A phenylalanine stands near the middle of this site, a broad greasy ring that several parts of the binder reach at once. The target is a SET domain-containing protein, and the binder is a minibinder of 64 residues. SET domains are best known as the catalytic part of many lysine methyltransferases. All that follows about structure and binding is computed; nothing here has been measured.

Target sequence: MSFVDCSKVDVLKTEKKGMGAFANQAIQKDTLIEKGVMRRILCEGNKNPYLFTWSENRDVWAFASGCATFYNTSIQPNCKVVRDFENDIFEIYALSDIQKGEELTHKYKSLEWRECFKELHNEIQ

Starting binder sequence: MTQEQFADIVDSMFDEIEKNGPETDEEFEALLQAFMKKAKEKYGLSDRDYEVLMMTFRRIFLGN

Predicted structure:
């Protein structure tokens, strides 16, 4: 039985946008988009924008399964990430009705304090 | 893929990188392809899980 399900999400590269996560079907508000797992790692993630913080104190880093690292940040996101630190699982839910082909975004929790996100944070202000 | 399989794959790939010390993107890509071919067989990964892991490793280590 698989604990990873990212079947509703396509990872696409565009010429000027870079990589992103996109809905490959319509998704209803408040429904599950993606389910996955985390592997805790020992390397420091401050300089790698594609790793996740995996504790309340930001002292644990994790490698995420599935498409999670491909979701871009937005100040008006259409997704939220729910983290279960005890079981090392995550779930991504729709915050609104999402159309097929629409980009999937969430607000990065560490946007203002991680060195690798300084430029991105300034851009989206 | 199970949580235990994912953890083993991630840990093993980090170990391979440390052991082999790839110095170029091309060396990393070759290491990744060889590693993931074996992992796909070992765990019976679906094509979807395989491709997503390939893309994720490239993103984490190459910035793609």
């Amino acid at each position: 039985m698989s604990f990873v399900d990212c079947s509703k999400v396509d990872v696409l590269k565009t010429e000027k946008k870079g990589m992103g996560a996109f809905a490959n079907q319509a998704i209803q508000k408040d429904t599950l988009i993606e389910k996955g797992v985390m592997r805790r790692i020992l390397c420091e993630g401050n300089k790698n924008p594609y790793l996740f913080t995996w504790s309340e104190n930001r002292d644990v880093w994790a490698f995420a399964s599935g498409c999670a690292t491909f979701y871009n940040t937005s100040i008006q996101p259409n997704c939220k990430v729910v983290r279960d630190f005890e079981n090392d699982i995550f779930e991504i839910y729709a915050l609104s009705d999402i159309q097929k082909g629409e980009e999937l975004t969430h607000k990065y929790k560490s946007l203002e304090w991680r060195e690798c996100f300084k430029e991105l944070h300034n851009e989206i202000q | 893929m199970t949580q235990e399989q994912f953890a083993d794959i991630v840990d093993s790939m980090f170990d391979e990188i440390e052991k082999n010390g790839p110095e170029t993107d091309e060396e990393f890509e070759a290491l990744l392809q060889a590693f993931m071919k074996k992992a796909k067989e070992k765990y019976g990964l679906s094509d979807r899980d395989y491709e997503v892991l390939m893309m994720t490793f490239r993103r984490i280590f190459l910035g793609n």

That phenylalanine is the target's Phe63. In the starting model, the binder lays helix 1 and helix 3 across the site, and Phe6, Val10, Thr56, Phe57 and Ile60 all touch Phe63. Around it the surface changes character. The target's Arg39 brings a positive charge, which the binder's Asp11 meets with a salt bridge. Val37 and Met38 add a nonpolar edge beside helix 1, while Gly66, Cys67, Thr69 and Phe70 lie under helix 3. At the binder's start, Met1 hydrogen-bonds with the target's Ser2 and Phe3.

Each mutant below is compared with the parent, the best design so far. A swap joins the parent only when the mutant is predicted to bind better.

Mutant 1: I60V

Binder residue 60 lies towards the end of helix 3. What happens when its isoleucine is trimmed to valine, a slightly smaller side chain of the same nonpolar kind?

Result: The mutant is a better predicted binder, and I60V joins the parent. Ile60 packs against the target's Tyr50, Leu51 and Phe63, and its backbone hydrogen-bonds to Asn48. Val60 keeps every one of these contacts. The only loss is elsewhere, where the binder's Arg59 no longer touches Met19. The contacts therefore don't explain the gain.

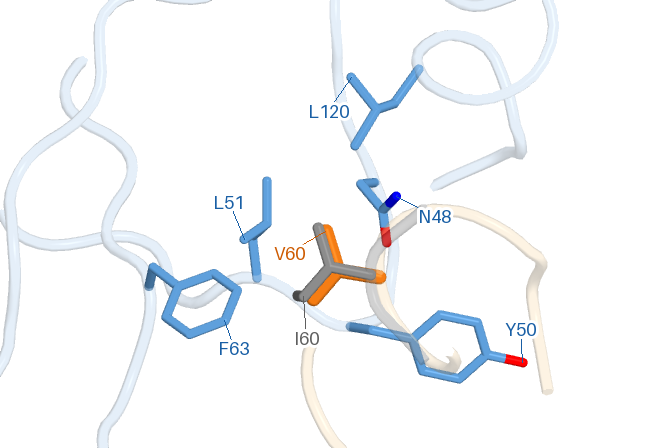
Close-up of I60V, with the old side chain in gray, the new one in orange and the target's Asn48, Tyr50, Leu51, Phe63 and Leu120 in blue. The close-ups each come from a single predicted structure, whose polar contacts are dashed; the text counts only contacts that most of the models share.

Mutant 2: T56K

Thr56 is a small polar residue on the face of helix 3 that looks at the target. Could a long, positively charged lysine do more there?

Result: Predicted affinity decreases by a large margin, so the parent keeps Thr56. Threonine packs on Phe63 and hydrogen-bonds to the backbone of Gly66. Lysine gains partners: it reaches Phe63, Ser65, Gly66 and Phe70, and hydrogen-bonds to Thr69 and to the backbone of Ala64 and Gly66. More contacts do not mean a better prediction here. One inference is that this spot has little tolerance for a side chain bulkier than threonine.

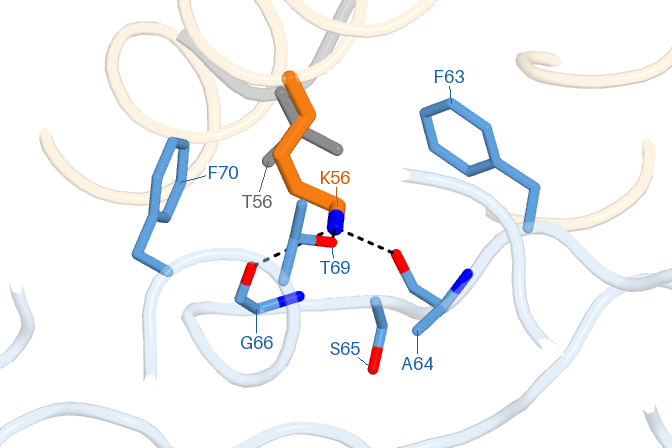
Close-up of T56K, with the target's Phe63, Ala64, Ser65, Gly66, Thr69 and Phe70.

Mutant 3: R59V

Arg59 is also on helix 3, next to the valine now at 60. Does the design need its length and charge, or will a short nonpolar valine serve?

Result: The swap is computed to be neutral, and the parent stays as it is. Arg59 packs on Tyr50, Thr69 and Phe70 and hydrogen-bonds to the backbone of Thr69. Val59 keeps only Tyr50 and Phe70. Elsewhere, the binder's Arg48 gains a salt bridge with the target's Asp10, while Thr56 loses its hydrogen bond to Gly66. Perhaps a nonpolar side chain beside two aromatic rings makes up for the lost polar contact.

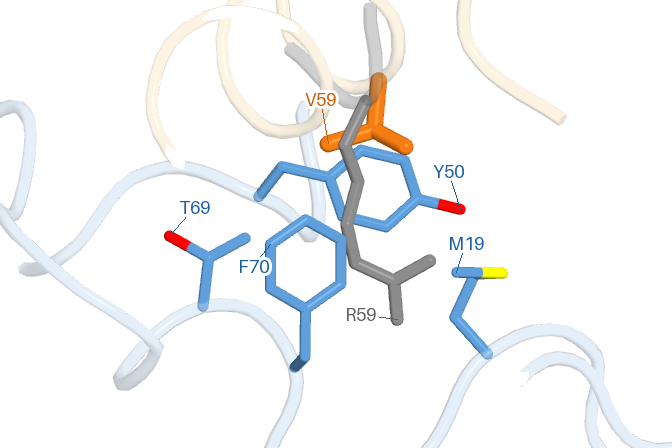
Close-up of R59V, with the target's Met19, Tyr50, Thr69 and Phe70.

Mutant 4: Q3R with F61P

Two swaps arrive together. At the start of helix 1, Gln3 becomes a charged arginine; in helix 3, Phe61 becomes proline. How does the pair fare?

Result: This is a far poorer predicted binder, and neither swap is kept. Gln3 packs on Val37 and hydrogen-bonds to the backbone of Asn87 and Asp88; Arg3 keeps Val37 and Asn87 but loses Asp88. Phe61 has a backbone hydrogen bond to His121, whereas Pro61 packs on Asn48 instead. Neighbouring Val60 also loses its backbone hydrogen bond to Asn48. Proline tends to disturb helices, which may contribute, but the pair cannot be separated.

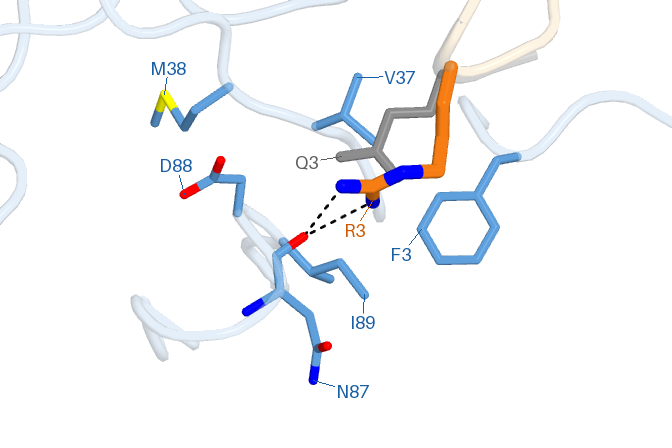
Close-up of Q3R, with the target's Phe3, Val37, Met38, Asn87, Asp88 and Ile89.

Mutant 5: F6W with L53Q

Phe6 sits on helix 1, facing Phe63 and its neighbours. What if it grows into tryptophan, while Leu53 on helix 3 becomes the polar glutamine?

Result: The pair is computed to be unfavorable, and the parent is unchanged. Trp6 touches the same residues as Phe6: Val37, Met38, Arg39, Phe63, Ala64 and Ser65. Residue 53 has only a marginal contact with Phe63 in either form. Smaller losses appear elsewhere, including the hydrogen bonds from Gln3 to Asn87 and from Thr56 to Gly66. The contacts at the swapped positions don't explain the drop, and neither swap can be blamed alone.

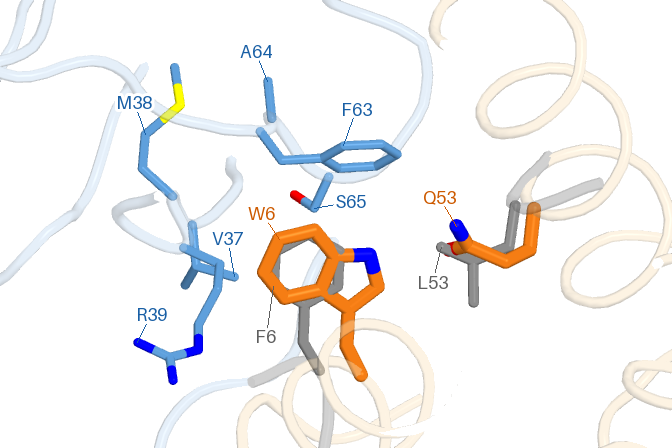
Close-up of F6W and L53Q, with the target's Val37, Met38, Arg39, Phe63, Ala64 and Ser65.

Mutant 6: V52I

Val52 sits on helix 3 above a glycine in the target. Is there something to gain from the slightly larger isoleucine?

Result: Predicted affinity holds steady, so valine remains in the parent. Both side chains pack on Gly66. Met1 loses its touch on Val4, and Thr56 its hydrogen bond to Gly66, without a visible effect on the prediction. Valine and isoleucine are both nonpolar and close in size, which probably accounts for the similarity.

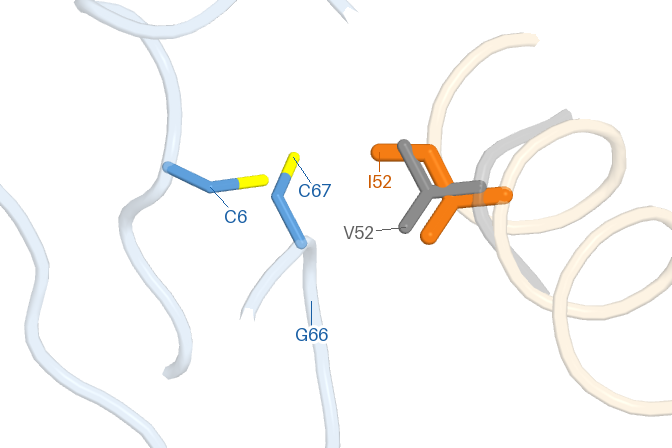
Close-up of V52I, with the target's Cys6, Gly66 and Cys67.

Mutant 7: F6L

Back to position 6 on helix 1, now with a single swap. Can leucine, nonpolar but without an aromatic ring, replace phenylalanine?

Result: The mutant is a poorer predicted binder, and Phe6 stays. Leu6 still packs on Val37, Met38, Arg39 and Ser65, but it no longer reaches Phe63 or Ala64. The binder's Phe14 loses its contact with Phe63 too. A reasonable inference is that giving up an aromatic neighbour of Phe63 costs something.

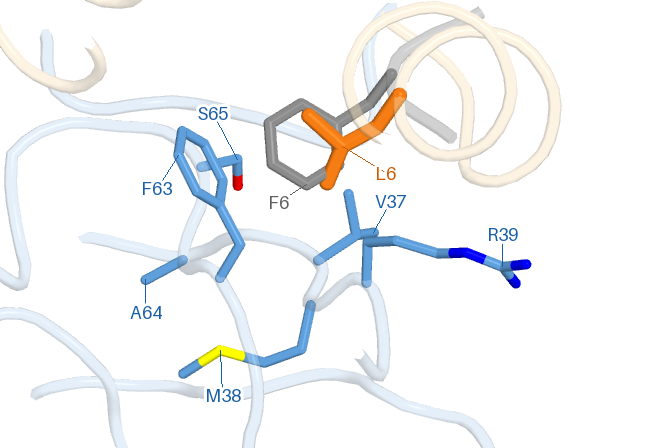
Close-up of F6L, with the target's Val37, Met38, Arg39, Phe63, Ala64 and Ser65.

Mutant 8: Q3P with F6I

Here Gln3 turns into proline and Phe6 into isoleucine, both on helix 1. Would you expect the two changes to add up, or to offset each other?

Result: Taken together they leave predicted affinity about level, and the parent carries on without them. Pro3 packs on Phe3 and Val37 but loses glutamine's hydrogen bonds to the backbone of Asn87 and Asp88. Ile6 touches only Val4 and Val37, far fewer residues than Phe6. Phe14 gains Cys43 and loses Phe63. So many lost contacts would suggest a drop, and nothing in the modelled interface explains why none is predicted. One swap may mask the other.

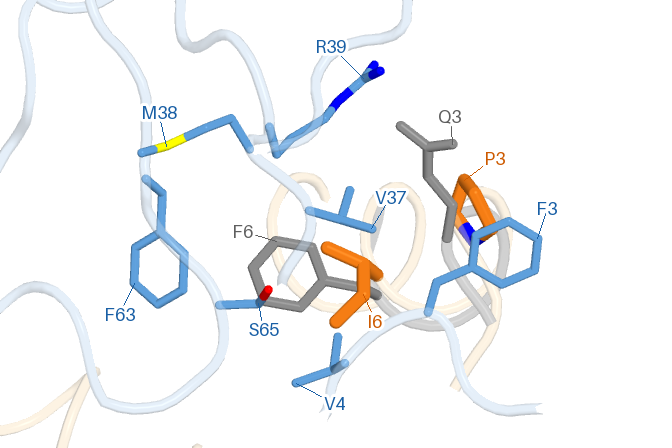
Close-up of F6I and Q3P, with the target's Phe3, Val4, Val37, Met38, Arg39, Phe63 and Ser65.

Mutant 9: F6Y with D11V

Phe6 gains a hydroxyl by becoming tyrosine. Further along the same helix, the acidic Asp11 becomes a neutral valine. What does the combination do?

Result: The pair is computed to be strongly unfavorable, and the parent keeps Phe6 and Asp11. Tyr6 packs on Val37, Arg39, Phe63 and Ser65, and adds hydrogen bonds to the backbone of Phe63, Ala64 and Ser65. Asp11 holds a salt bridge with Arg39; Val11 merely packs against it. Losing the negative charge opposite Arg39 is a plausible cause, though this mutant cannot isolate it from the change at 6.

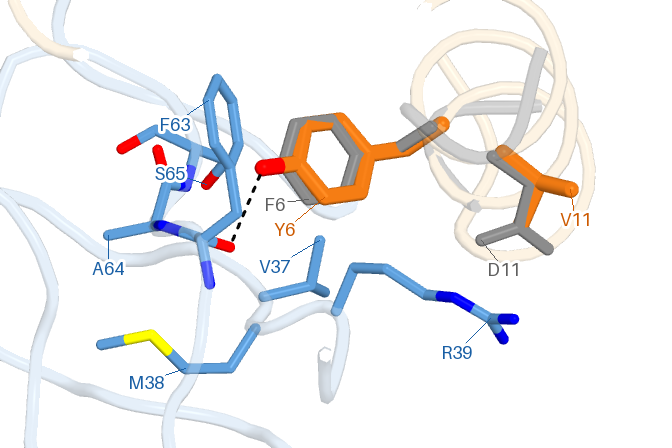
Close-up of F6Y and D11V, with the target's Val37, Met38, Arg39, Phe63, Ala64 and Ser65.

Mutant 10: R48M

Arg48 lies on helix 3, over the target's early strand and loop. Does its charge matter, or can the uncharged methionine stand in?

Result: There is no real change in predicted affinity, and Arg48 is retained. Arginine hydrogen-bonds to the backbone of Cys6 and Val9. Met48 gives up both bonds and packs on Cys6 and Ser7 instead. Nonpolar packing may simply compensate for the lost hydrogen bonds.

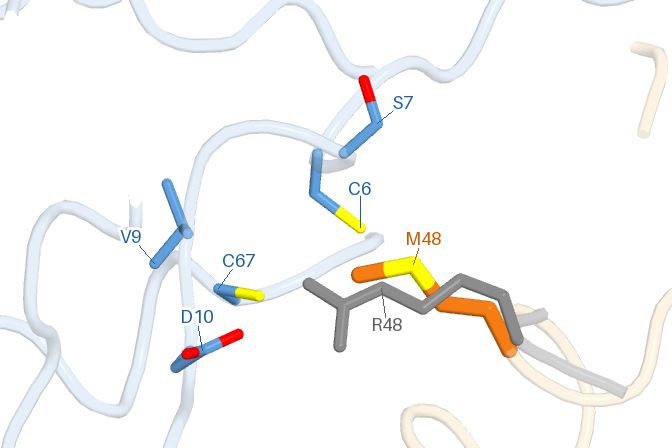
Close-up of R48M, with the target's Cys6, Ser7, Val9, Asp10 and Cys67.

Mutant 11: F6H

Position 6 again, by itself. Histidine is aromatic like phenylalanine, but smaller and more polar. How does it do?

Result: The swap is computed to be favorable, and F6H enters the parent alongside I60V. His6 packs on Val37, Phe63 and Ser65, and drops Phe6's contacts with Met38, Arg39 and Ala64. The gain thus comes with fewer contacts. It may be that a compact, polar aromatic ring suits a patch where Phe63 sits among polar and charged neighbours.

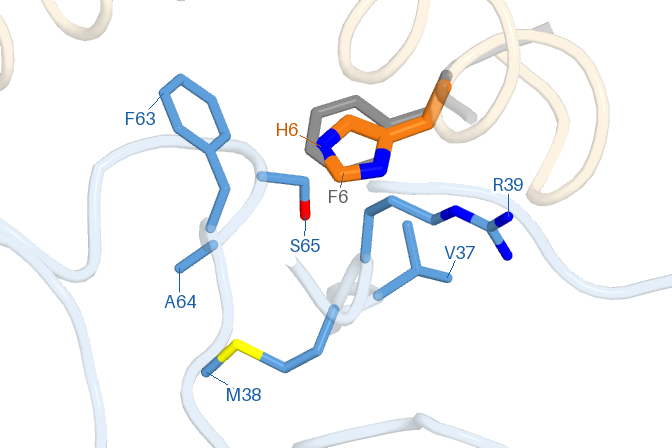
Close-up of F6H, with the target's Val37, Met38, Arg39, Phe63, Ala64 and Ser65.

Mutant 12: T56K

The lysine swap returns, this time in a parent that carries His6. Does the new background change its fate?

Result: It does not; the mutant is again a far poorer predicted binder, and Thr56 stays. Threonine packs on Phe63 in this parent. Lys56 adds Ser65, Gly66 and Phe70, with hydrogen bonds to Thr69 and to the backbone of Ala64. As before, extra contacts bring no predicted benefit, which again fits a position that disfavors bulk.

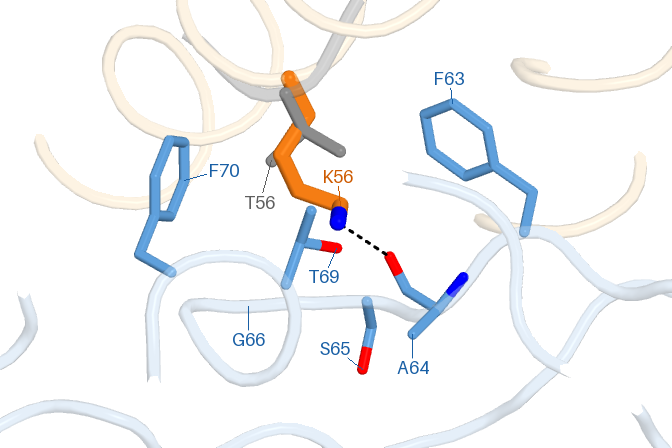
Close-up of T56K in the parent carrying His6, with the target's Phe63, Ala64, Ser65, Gly66, Thr69 and Phe70.

Mutant 13: A7F

Ala7 is a tiny residue on helix 1, near Arg39. Might a large aromatic ring cover more of the target?

Result: Predicted affinity decreases, and the alanine is kept. Ala7 packs on Arg39, and Phe7 packs on that same residue and no other. Gln3 picks up a contact with Phe3. The added bulk finds no new partner of its own, so it may bring a cost without a return.

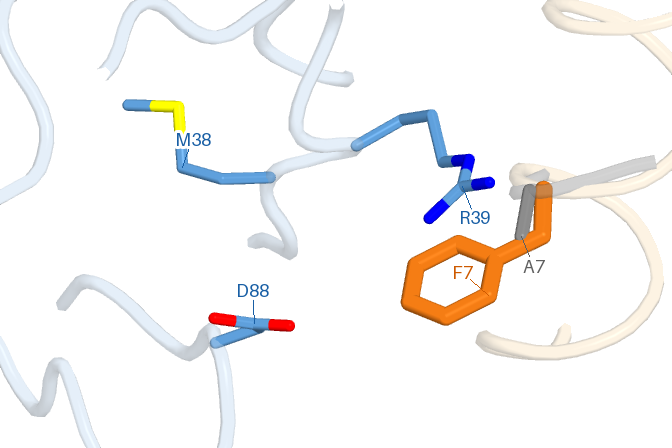
Close-up of A7F, with the target's Met38, Arg39 and Asp88.

Mutant 14: A7V

If phenylalanine is a big step from alanine, valine is a modest one. Does the smaller enlargement fare differently?

Result: This too is a poorer predicted binder, and Ala7 remains. Val7 packs on Arg39, just as alanine does. Nearby, His6 gains a hydrogen bond to the backbone of Phe63, and Asp11 packs on Arg39 as well. Those gains don't rescue the prediction. Size again offers the simplest inference: even a little extra bulk at 7 seems unwelcome.

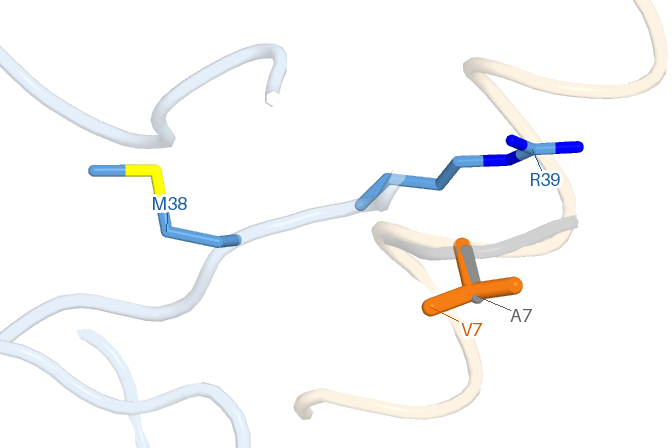
Close-up of A7V, with the target's Met38 and Arg39.

Mutant 15: D11W

Asp11 now changes alone, from a small acid to a large, neutral tryptophan. Can an aromatic surface beside Arg39 replace a charge?

Result: The swap is computed to be strongly unfavorable, and Asp11 stays. Its salt bridge with Arg39 gives way to packing on Arg39 and a hydrogen bond to the backbone of Arg40. Gln3 and His6 form new hydrogen bonds with Arg39, but Gln3 loses Val37 and the backbone of Asn87. The likeliest reason is the missing negative charge opposite arginine.

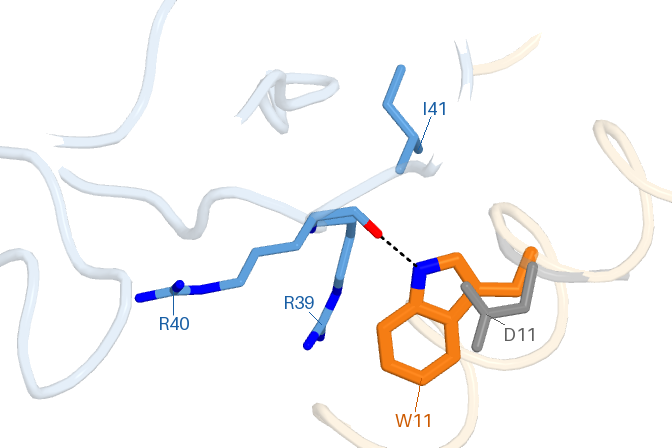
Close-up of D11W, with the target's Arg39, Arg40 and Ile41.

Mutant 16: D11Y

Tyrosine is also aromatic, but it carries a hydroxyl. Is that touch of polarity enough at position 11?

Result: Predicted affinity falls sharply here as well, and the parent is untouched. Tyr11 packs on Arg39 and Arg40 and hydrogen-bonds to the backbone of Arg40, yet the salt bridge is gone. The shifts around Gln3 and His6 match those seen with tryptophan. A neutral polar group apparently doesn't stand in for a full negative charge.

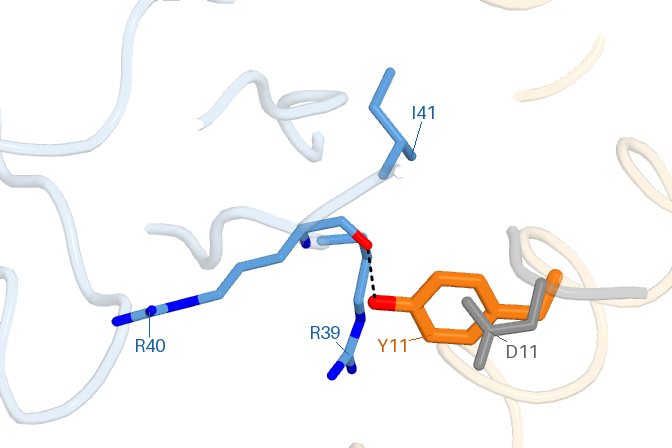
Close-up of D11Y, with the target's Arg39, Arg40 and Ile41.

Mutant 17: E4D with V52L

Glu4 on helix 1 shortens to aspartate, keeping its charge. On helix 3, Val52 lengthens to leucine. What does this gentle pair do?

Result: Predicted affinity increases, and both swaps join the parent. Residue 4 has no steady contact with the target in either form. Val52 and Leu52 both pack on Gly66 and Cys67. The contacts don't account for the gain, and since the swaps come together, neither can claim it.

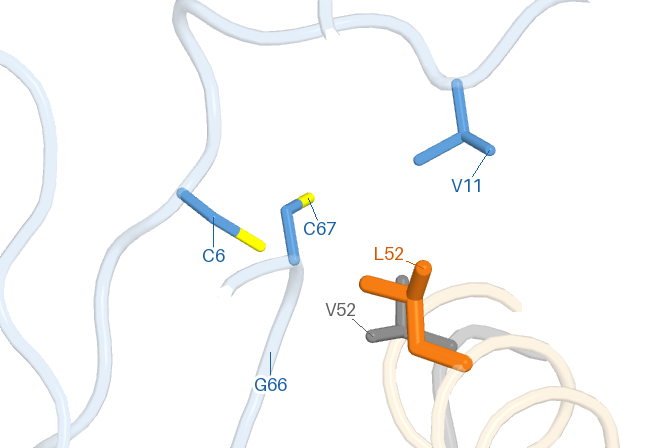
Close-up of V52L, with the target's Cys6, Val11, Gly66 and Cys67.

Mutant 18: T56L

Lysine brings both bulk and charge to position 56. Leucine brings bulk without charge. Does that make the difference?

Result: No; the mutant is a far poorer predicted binder, and Thr56 is retained. Leu56 packs on Phe63, as threonine does, and adds Thr69 and Phe70. Because an uncharged side chain also fails in the prediction, charge alone can't be the explanation. Excess size fits both swaps.

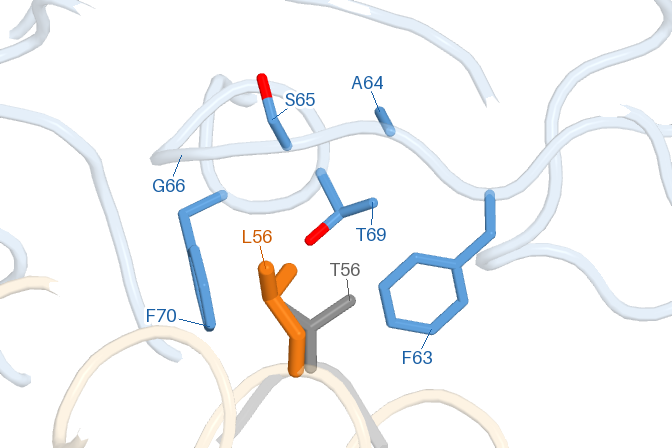
Close-up of T56L, with the target's Phe63, Ala64, Ser65, Gly66, Thr69 and Phe70.

What the predictions favor

The best design overall is the parent as it now stands, carrying E4D, F6H, V52L and I60V. It is predicted to bind far better than the starting design.

Final binder sequence: MTQDQHADIVDSMFDEIEKNGPETDEEFEALLQAFMKKAKEKYGLSDRDYELLMMTFRRVFLGN

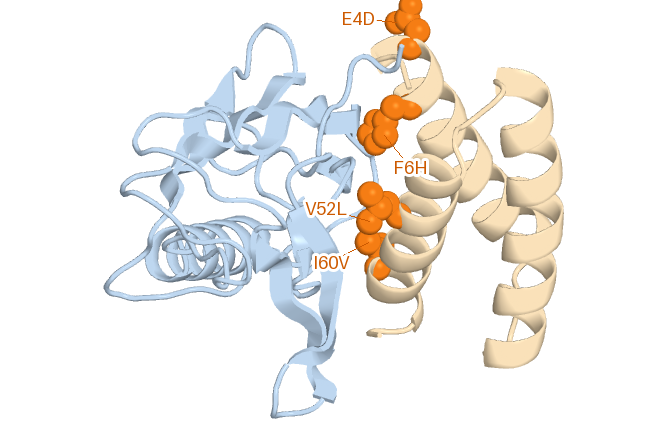
The whole final complex, with the target in pale blue, the binder in pale orange and the side chains that differ from the start as orange spheres.

The predictions favor a binder that surrounds Phe63 without crowding it. At position 6, histidine is the favored choice. Leucine alone is predicted to be worse than phenylalanine, while tryptophan, tyrosine and isoleucine were tried only alongside other swaps, so their own effects stay uncertain. At 56, a small threonine is strongly preferred, and both lysine and leucine are best avoided however many contacts they make. At 60, valine is favored over isoleucine.

Arg39 calls for a negative charge, and Asp11 supplies it. Tryptophan and tyrosine there are each predicted to be much worse, and valine points the same way, though only as part of a pair. Beside it, position 7 should stay as small as alanine.

Over Gly66 and Cys67, position 52 wants a nonpolar side chain. Valine and isoleucine look equivalent, and leucine belongs to a favorable pair whose credit is shared with E4D. Positions 48 and 59 are more forgiving, since arginine can give way to methionine or valine, respectively, with little predicted change. Gln3 makes useful-looking hydrogen bonds, but its importance is unsettled because it changed only in pairs. Proline at 61 is a risk to avoid, though its harm is not isolated from Q3R.

The broader lesson is to match charge and size first. On this target, adding contacts is a poor guide to predicted affinity.